Let's begin with an antibody Fv and its target, a DUF2384 domain-containing protein from Geoalkalibacter subterraneus.

Target: MSVAEIIDYPQSLSDWVTTARSGIPRRVLDELAGLLGVKVADLAPQLHVSARTLNRYGADKLLPADLSERILIILRTYERAREVFGDPVKASAWLKRPNRVLGGQTPLDLLDTIFGTEQIMNLLGRIEHGVYS

Starting design: VH: EVQLQESGPSLVKPSQTLSLTCSVTGDSVATNMWSWIRKFPGNKLEYMGYIFILGITNYHPSLKSRISITRDTSKNQHYLQLSSVTTEDTATYYCANNGLVYWGEGTLVTVSA VL: DIVLTQSPATLSVTPGDSVSLSCRASQSIDSRLHWYQQKSHESPRLLIKYASTLLSGIPSRFSGSGSGTDFTLSINSVETEDFGMYFCQQGDEFPLTFGGGTKLEIK

Predicted starting complex, target first:
């Protein structure tokens, strides 16, 4: 199954819209930070909120749609990296490692915009198919 | 269209582990939030917990010590295990998708000596 | 846990009557309140999400209102297929919780 077929699957996309609108629990952000091996505060730039704002949400609060969507983008990017590298440790390490193709930034740094996210997803696709940039 | 179907034993003895399967068609258990809910005699509904992307789980605090929700993405199924059951765990068990829009048919589980 | 209190517990009506079912939350949940119908031997059916948004395929005689702590499900001109249990559910904070239900029954 190609990446384009997965991305274009209408039911999958509808479910992500529903998940973002319903809100995800603040605790999921803690789980994501743990999976990445970073502090929650280190993700604040990618989430477009201050660390102080994140700390005000109780662990069980379902987050607003825009914040939930940004967390889901990072989660989906990590899931894709796990698929490509076949190893959660390699995936998290790659996301945190400065990369010359990215001008010395880490892949995680670039998840602060939709354009940076698209660049990372394209790079993962090239790595999977043996075409590096 | 998402479809869900619960399966498992209808009778479980006290102190045993209740094990249920939810089979999903029309969506992937790997990429969404998949929930278990139960309905007690007397019409009380209890949200038990979920499994989410990357295997992230969250459980009702009263069940944390006894509950496990897992999945097998190759079979497109997710599972409920509830250990050390008592007669108070007698209920109809449902699986549901994110937003609780689509529910399985439900399966009655009776806990009795 | 957010407690949802539904009232009345039972509502006996004749088809054609219009009714209102109440759900009160123990704290503000903004508009993150959802309504379900459950008939005998069936699974719960989502009717209204986010206090007032009617799901596709649900008859327009159903409507919802409220925000904060006080919510209402209204059925204009009850039909015979409407009898059954009605539950509210909050989606503001984990664990998700349900109200105790209102039984709508024929008089």
């Amino acid at each position: 199954m190609s990446v384009a077929e997965i991305i274009d699957y209408p039911q999958s996309l509808s479910d992500w819209v529903t998940t973002a609108r319903s809100g995800i629990p603040r605790r999921v952000l803690d789980e994501l930070a743990g999976l990445l091996g970073v502090k929650v505060a280190d993700l604040a730039p990618q989430l477009h909120v201050s660390a102080r704002t994140l700390n005000r949400y109780g662990a069980d609060k379902l987050l607003p749609a825009d914040l939930s969507e940004r967390i889901l983008i990072i989660l989906r990017t990590y899931e894709r990296a796990r698929e490509v590298f076949g190893d959660p440790v390699k995936a998290s390490a790659w996301l945190k490692r400065p990369n010359r193709v990215l001008g010395g930034q880490t892949p995680l740094d670039l998840l602060d915009t939709i354009f940076g996210t698209e660049q990372i997803m394209n790079l993962l696709g090239r790595i999977e198919h043996g075409v590096y940039s | 269209e998402v479809q869900l179907q619960e399966s498992g034993p209808s009778l479980v003895k006290p102190s045993q582990t209740l094990s249920l399967t939810c089979s999903v068609t029309g969506d992937s258990v790997a990429t969404n939030m998949w929930s278990w809910i139960r309905k007690f005699p007397g019409n009380k509904l209890e949200y038990m917990g979920y499994i989410f992307i990357l295997g992230i789980t969250n459980y009702h605090p009263s069940l944390k010590s006894r509950i496990s929700i897992t999945r097998d993405t190759s079979k497109n199924q997710h599972y409920l295990q509830l250990s050390s059951v008592t007669t108070e765990d007698t209920a109809t068990y449902y699986c549901a998708n994110n937003g609780l829009v689509y529910w399985g048919e439900g399966t009655l589980v009776t806990v009795s000596a | 846990d957010i407690v949802l209190t539904q009232s009345p517990a039972t509502l006996s009506v004749t088809p054609g009557d219009s009714v209102s079912l109440s759900c009160r939350a123990s704290q503000s949940i903004d508009s993150r309140l959802h309504w379900y119908q459950q008939k005998s031997h069936e699974s719960p059916r989502l009717l209204i999400k986010y206090a007032s948004t009617l799901l596709s395929g649900i008859p327009s005689r159903f409507s919802g209102s409220g925000s904060g702590t006080d919510f209402t499900l209204s059925i204009n001109s009850v039909e015979t297929e409407d009898f059954g249990m009605y539950f509210c559910q909050q989606g503001d904070e984990f664990p998700l919780t349900f109200g105790g239900g209102t039984k709508l029954e024929i008089k």

Every complex here is a model, and every binding outcome is a prediction rather than a measurement. HC and LC mark the binder's heavy and light chains, each numbered sequentially.

At the start, HC Phe52, Ile53, Leu54 and Ile56 in CDR-H2 lie against the target's helices, meeting Trp16, Val28, Leu35 and Leu75. HC Asn32 and Asn98 hydrogen-bond to target Thr19, while the light chain holds a target loop from Asp60 to Leu63. We compare each mutant with the best design so far, the incumbent.

## Mutant 1

HC I53V/LC D92S is strongly disfavored by the calculation. In the incumbent, HC Ile53 rests against target Trp16, Leu75 and Glu79, and LC Asp92 in CDR-L3 forms a salt bridge with target Lys61. Valine shortens the reach and serine removes the charge, but the mutant has no reliable pose to tell us which matters. We keep the starting design.

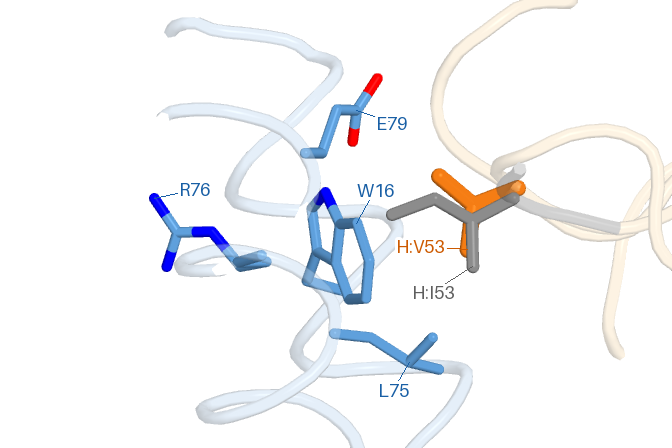
HC I53V, with the old side chain gray, the new one orange, and target Trp16, Leu75, Arg76 and Glu79 blue. These views use one predicted model apiece and draw its polar contacts as dashes; the description keeps to bonds found in a majority of the models.

## Mutant 2

For HC N32I/I56F, the predicted effect is positive. In CDR-H1, HC Ile32 gives up asparagine's hydrogen bond and nestles against target Asp15, Trp16 and Thr19. HC Phe56 keeps the contact with target Glu31 and trades Val28 for Leu35. Added nonpolar surface plausibly suits these helices, though we cannot divide the credit. Both mutations carry forward.

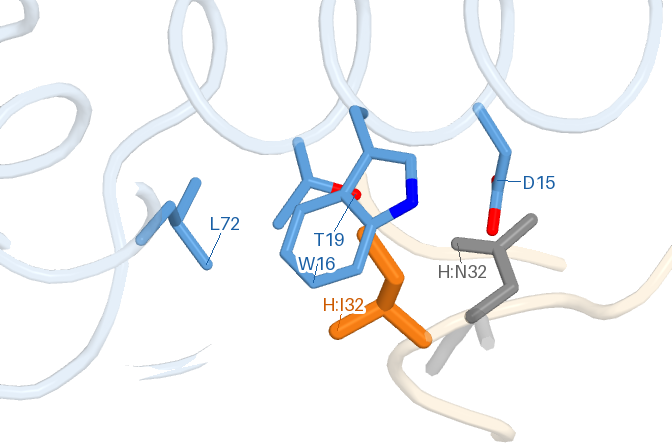
HC N32I beside target Asp15, Trp16, Thr19 and Leu72.

## Mutant 3

The calculation favors HC T31G/LC D92Y. HC position 31 only grazes the target before and after. LC Tyr92 loses the salt bridge but still lies against target Lys61 and keeps the backbone hydrogen bond to Leu62. A ring can cover lysine's hydrocarbon stem, which may make the charge dispensable. Elsewhere, HC Asn98 gains a hydrogen bond to target Thr18. The pair joins the incumbent.

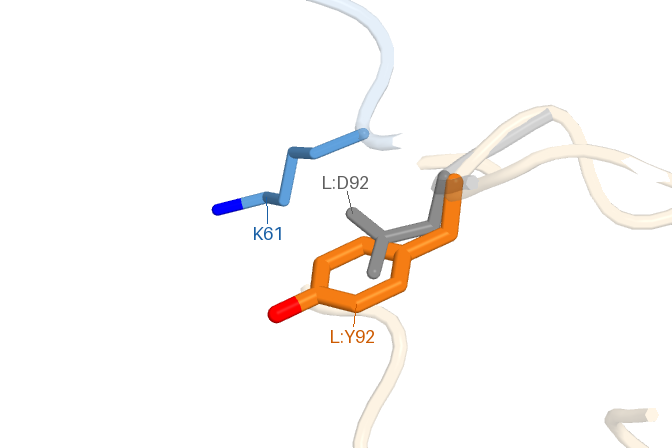
LC D92Y beside target Lys61.

## Mutant 4

LC E93L/L96S has a strongly negative predicted effect. Both original CDR-L3 residues merely brush the target, LC Glu93 along Asp60 to Leu62 and LC Leu96 at Leu62. The mutant cannot be placed with confidence, and such slight contacts do not explain the drop. The incumbent stays.

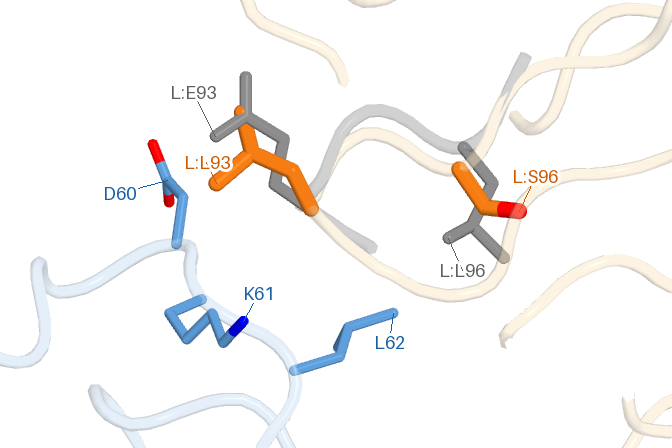
LC E93L/L96S near target Asp60, Lys61 and Leu62.

## Mutant 5

HC Y50T/LC Y50F is disfavored by the calculation. HC Tyr50 leans on target Pro25, whereas the smaller threonine makes no lasting contact. In CDR-L2, LC Tyr50 hydrogen-bonds to the backbone of target Arg21 and Ser22; phenylalanine touches both but lacks the hydroxyl to bond. Either loss could contribute, and we keep neither mutation.

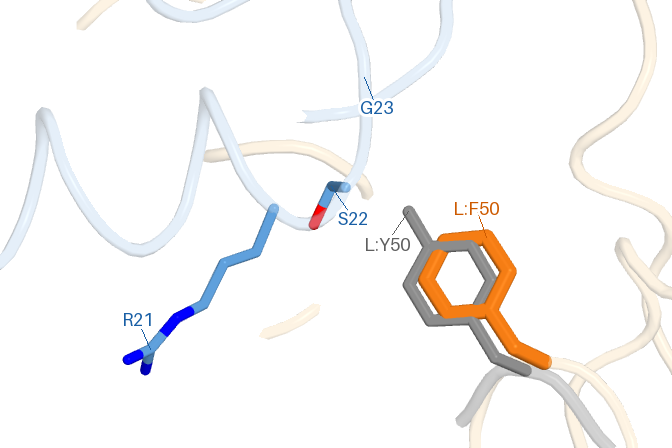
LC Y50F beside target Arg21, Ser22 and Gly23.

## Mutant 6

With HC V29P/LC Y50L, the predicted effect is about neutral. HC Val29 in CDR-H1 only skims target Ser12 and Asp15, so proline has little contact to lose. LC Leu50 gives up tyrosine's hydrogen bonds and just reaches target Arg21. That suggests those bonds are expendable and points toward HC Tyr50 in the previous mutant, without isolating it. The incumbent is unchanged.

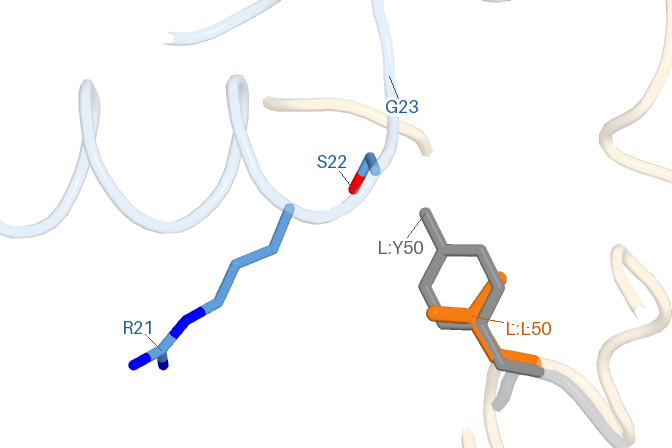
LC Y50L near target Arg21, Ser22 and Gly23.

## Mutant 7

The calculation strongly disfavors LC R32Q/L96W. LC Arg32 in CDR-L1 lies along target Leu62 and hydrogen-bonds to the Leu63 backbone, while LC Leu96 grazes target Leu62. Glutamine may fall short, or tryptophan may crowd its neighbors, but without a trustworthy pose these remain guesses. Both mutations are dropped.

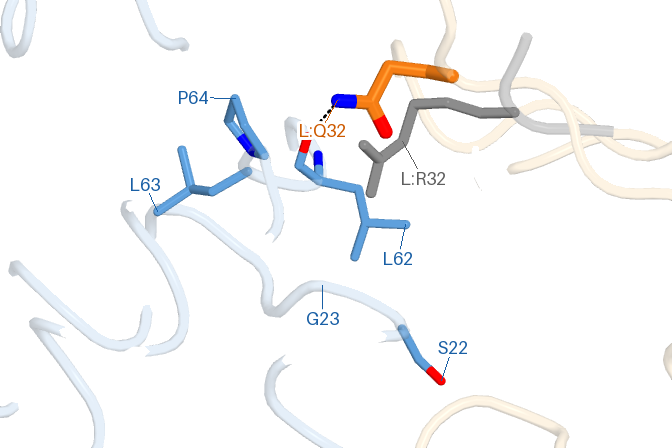
LC R32Q with target Ser22, Gly23, Leu62, Leu63 and Pro64.

## Mutant 8

HC I53Y/LC F94I has a positive predicted effect. In the incumbent, HC Ile53 touches target Gln11 and Leu75. Tyrosine spreads across target Tyr9, Pro10, Trp16, Leu75 and Glu79, and hydrogen-bonds to that glutamate. A ring with a polar tip seems well matched to a nonpolar patch with an acidic edge.

LC Ile94 loses phenylalanine's contact with target Pro25 but still meets Asp60 and Leu62, keeping the backbone bond to Asp60. The gain belongs to the pair, and both carry forward.

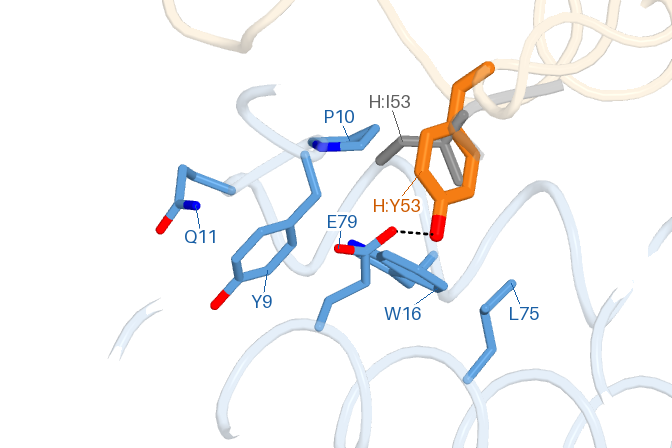
HC I53Y among target Tyr9, Pro10, Gln11, Trp16, Leu75 and Glu79.

## Mutant 9

For HC F56I/LC R32K, the predicted effect is strongly negative. Returning HC position 56 to isoleucine keeps target Arg27 and Glu31 in contact but loses Val28. LC Arg32 bonds to the backbone of target Leu62 and Leu63, whereas lysine reaches only Leu62. Lysine preserves the charge but lacks arginine's broad, forked hydrogen-bonding group, so shape may matter at both sites. We retain the incumbent.

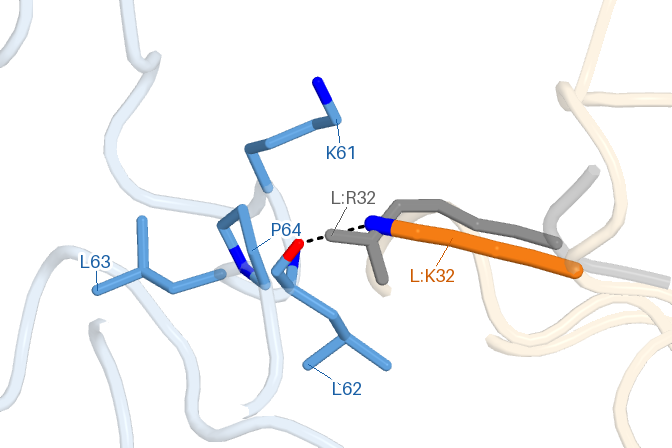
LC R32K beside target Lys61, Leu62, Leu63 and Pro64.

## Mutant 10

HC Y53F/LC E93S is disfavored by the calculation. HC Phe53 still meets target Trp16, Leu75 and Glu79, but loses the Glu79 hydrogen bond and the contacts with Tyr9 and Pro10. LC position 93 remains at the fringe. The missing hydroxyl is a plausible cause, though it is not tested alone. Neither mutation is kept.

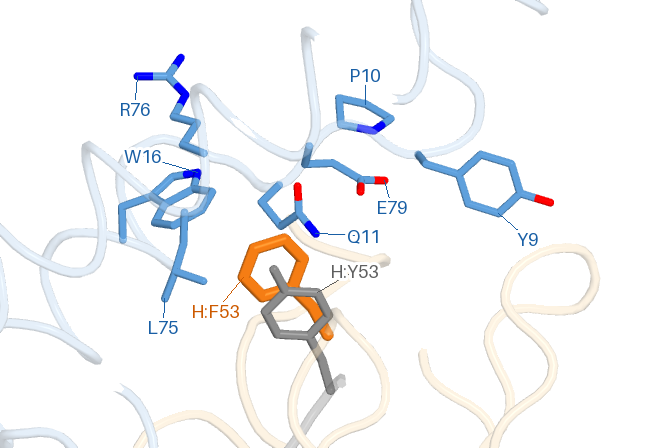
HC Y53F with target residues including Tyr9, Pro10, Trp16, Leu75 and Glu79.

## Mutant 11

The predicted effect of HC G31P/G99S is negative. In this incumbent, HC Gly31 makes a backbone hydrogen bond to target Asp15, which proline loses. In CDR-H3, HC position 99 stays in faint contact, but neighboring HC Asn98 loses its hydrogen bonds to target Asp15, Thr18 and Thr19. The glycines may permit backbone shapes that support this network, and they stay.

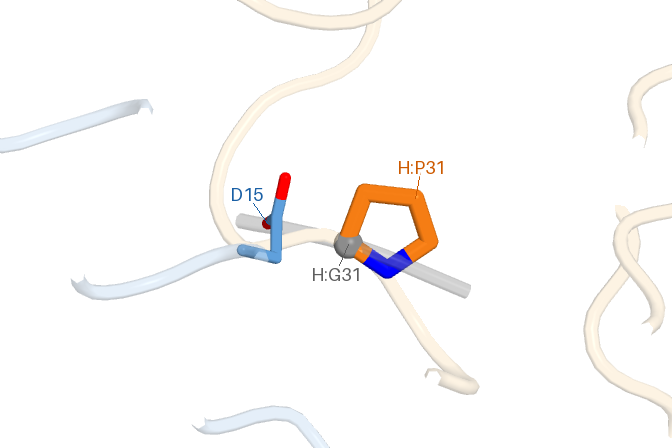
HC G31P beside target Asp15.

## Mutant 12

HC S28G/I32M comes out roughly even in the calculation. HC position 28 skims target Ser12 and Asp15 either way. HC Met32 keeps isoleucine's contacts with target Pro10, Asp15, Trp16 and Thr19 and extends to Leu72, while HC Asn98 loses bonds to target Asp15 and Thr18. Gains and losses may cancel, and the incumbent stands.

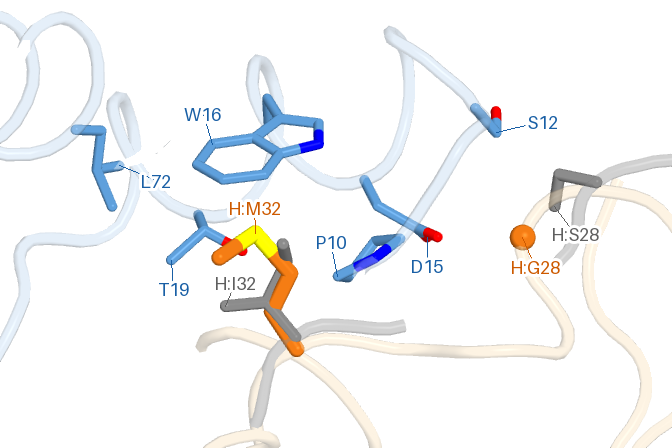
HC S28G/I32M with target Pro10, Ser12, Asp15, Trp16, Thr19 and Leu72.

## Mutant 13

The calculation disfavors HC Y53L/LC Y92E. Like phenylalanine, HC Leu53 loses target Tyr9, Pro10 and the hydrogen bond to Glu79. LC Glu92 forms a salt bridge with target Lys61, where the incumbent's tyrosine now makes a hydrogen bond. Restoring that charge pair apparently does not offset what the aromatic side chains provide, so both tyrosines remain.

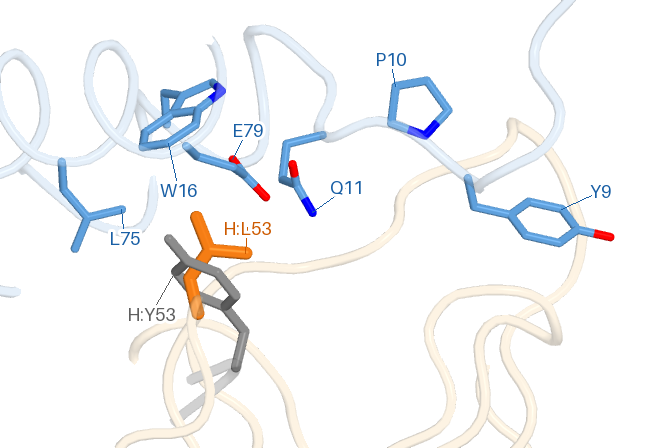
HC Y53L among target Tyr9, Pro10, Gln11, Trp16, Leu75 and Glu79.

## Mutant 14

HC F52T/F56Y has a large negative predicted effect. HC Phe52 spans target Val28 and Leu75, while threonine finds no stable contact. HC Tyr56 keeps target Glu31 but loses Arg27 and Val28. With HC Leu54 also leaving target Leu35, CDR-H2 appears to lose much of its nonpolar seating. We discard the pair.

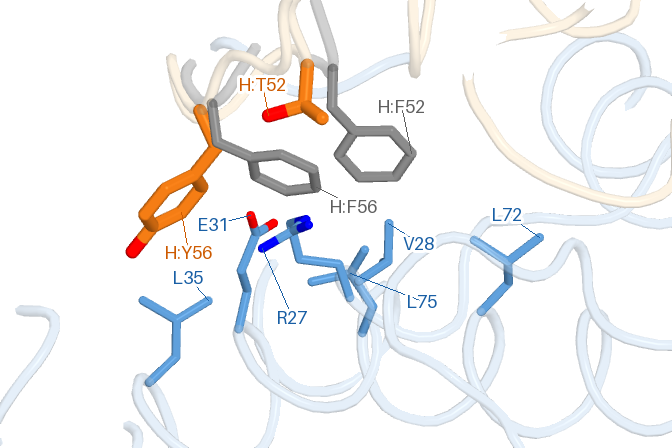
HC F52T/F56Y with target Arg27, Val28, Glu31, Leu35, Leu72 and Leu75.

## Mutant 15

HC Y50S/LC I94V is heavily disfavored by the calculation. HC Ser50 loses target Pro25, as threonine does at that position. LC Val94 keeps its backbone bond to target Asp60 but no longer reaches Leu62, and LC Arg32 loses its bond to target Leu63. Both smaller side chains probably leave nonpolar surface uncovered. The incumbent holds.

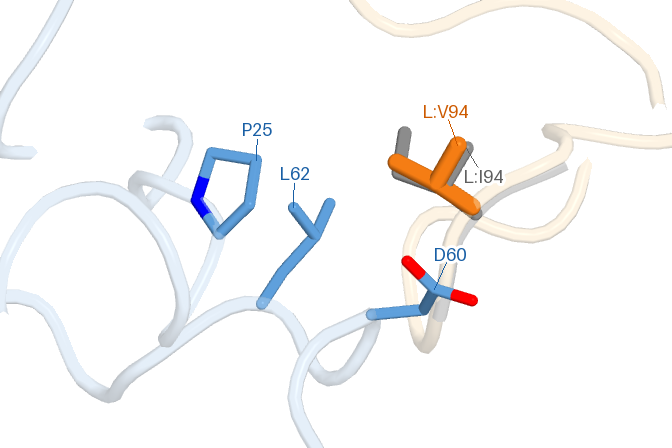
LC I94V beside target Pro25, Asp60 and Leu62.

## Mutant 16

With HC F52V/F56Q, the predicted effect is sharply negative. Together, the incumbent's rings cover target Arg27, Val28, Glu31 and Leu75. No dependable pose emerges for the mutant, so we can only infer that a small valine and a polar glutamine cannot replace that surface. Neither is adopted.

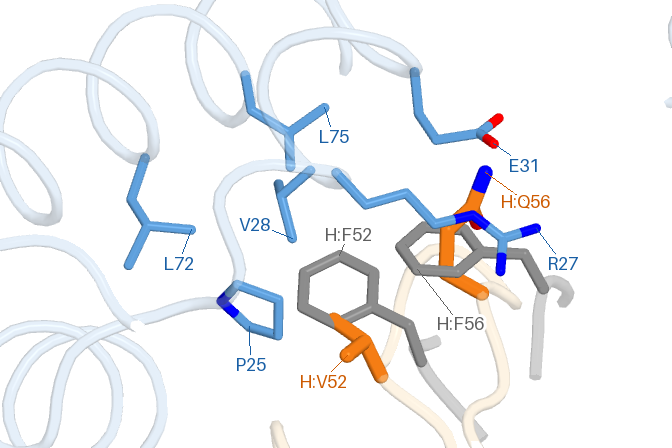
HC F52V/F56Q laid onto the incumbent's pose, with target Pro25, Arg27, Val28, Glu31, Leu72 and Leu75.

## The design and its target

The overall best is mutant 8, which carries HC T31G/N32I/I53Y/I56F and LC D92Y/F94I. The calculation strongly favors it over the start and models its interface with confidence.

Final design: VH: EVQLQESGPSLVKPSQTLSLTCSVTGDSVAGIMWSWIRKFPGNKLEYMGYIFYLGFTNYHPSLKSRISITRDTSKNQHYLQLSSVTTEDTATYYCANNGLVYWGEGTLVTVSA VL: DIVLTQSPATLSVTPGDSVSLSCRASQSIDSRLHWYQQKSHESPRLLIKYASTLLSGIPSRFSGSGSGTDFTLSINSVETEDFGMYFCQQGYEIPLTFGGGTKLEIK

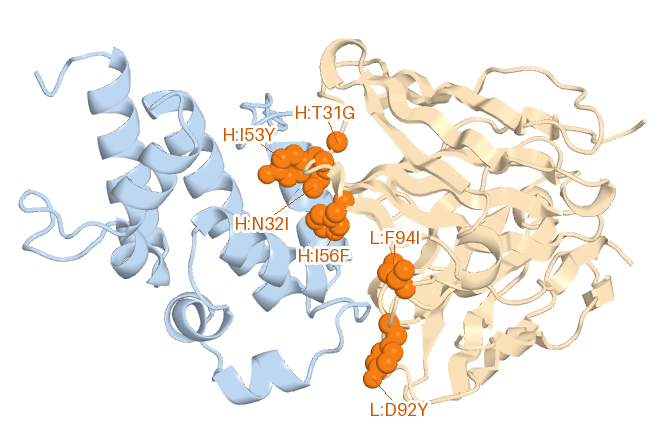
The whole final complex, with the target pale blue, the binder pale orange and side chains that differ from the start as orange spheres.

So what does this target want? Since the mutations come in pairs, our reading of each position is an inference. Against the helices and nearby loops, the predictions favor an aromatic CDR-H2: HC Tyr50 on target Pro25, HC Phe52 and Phe56 around target Val28, and HC Tyr53 covering the target's Trp16 patch while bonding to Glu79. They also favor a nonpolar isoleucine or methionine at HC 32, with glycines at HC 31 and 99 and the hydrogen bonds of HC Asn98 in place.

Along the target's Asp60 to Leu63 loop, they favor LC Arg32 for backbone hydrogen bonds, LC Tyr92 against target Lys61, and LC Ile94 against target Leu62. LC 50 appears more forgiving. The predictions argue against shrinking the CDR-H2 rings or trading aromatic contact for a salt bridge, and they suggest caution in replacing LC Arg32 or Leu96.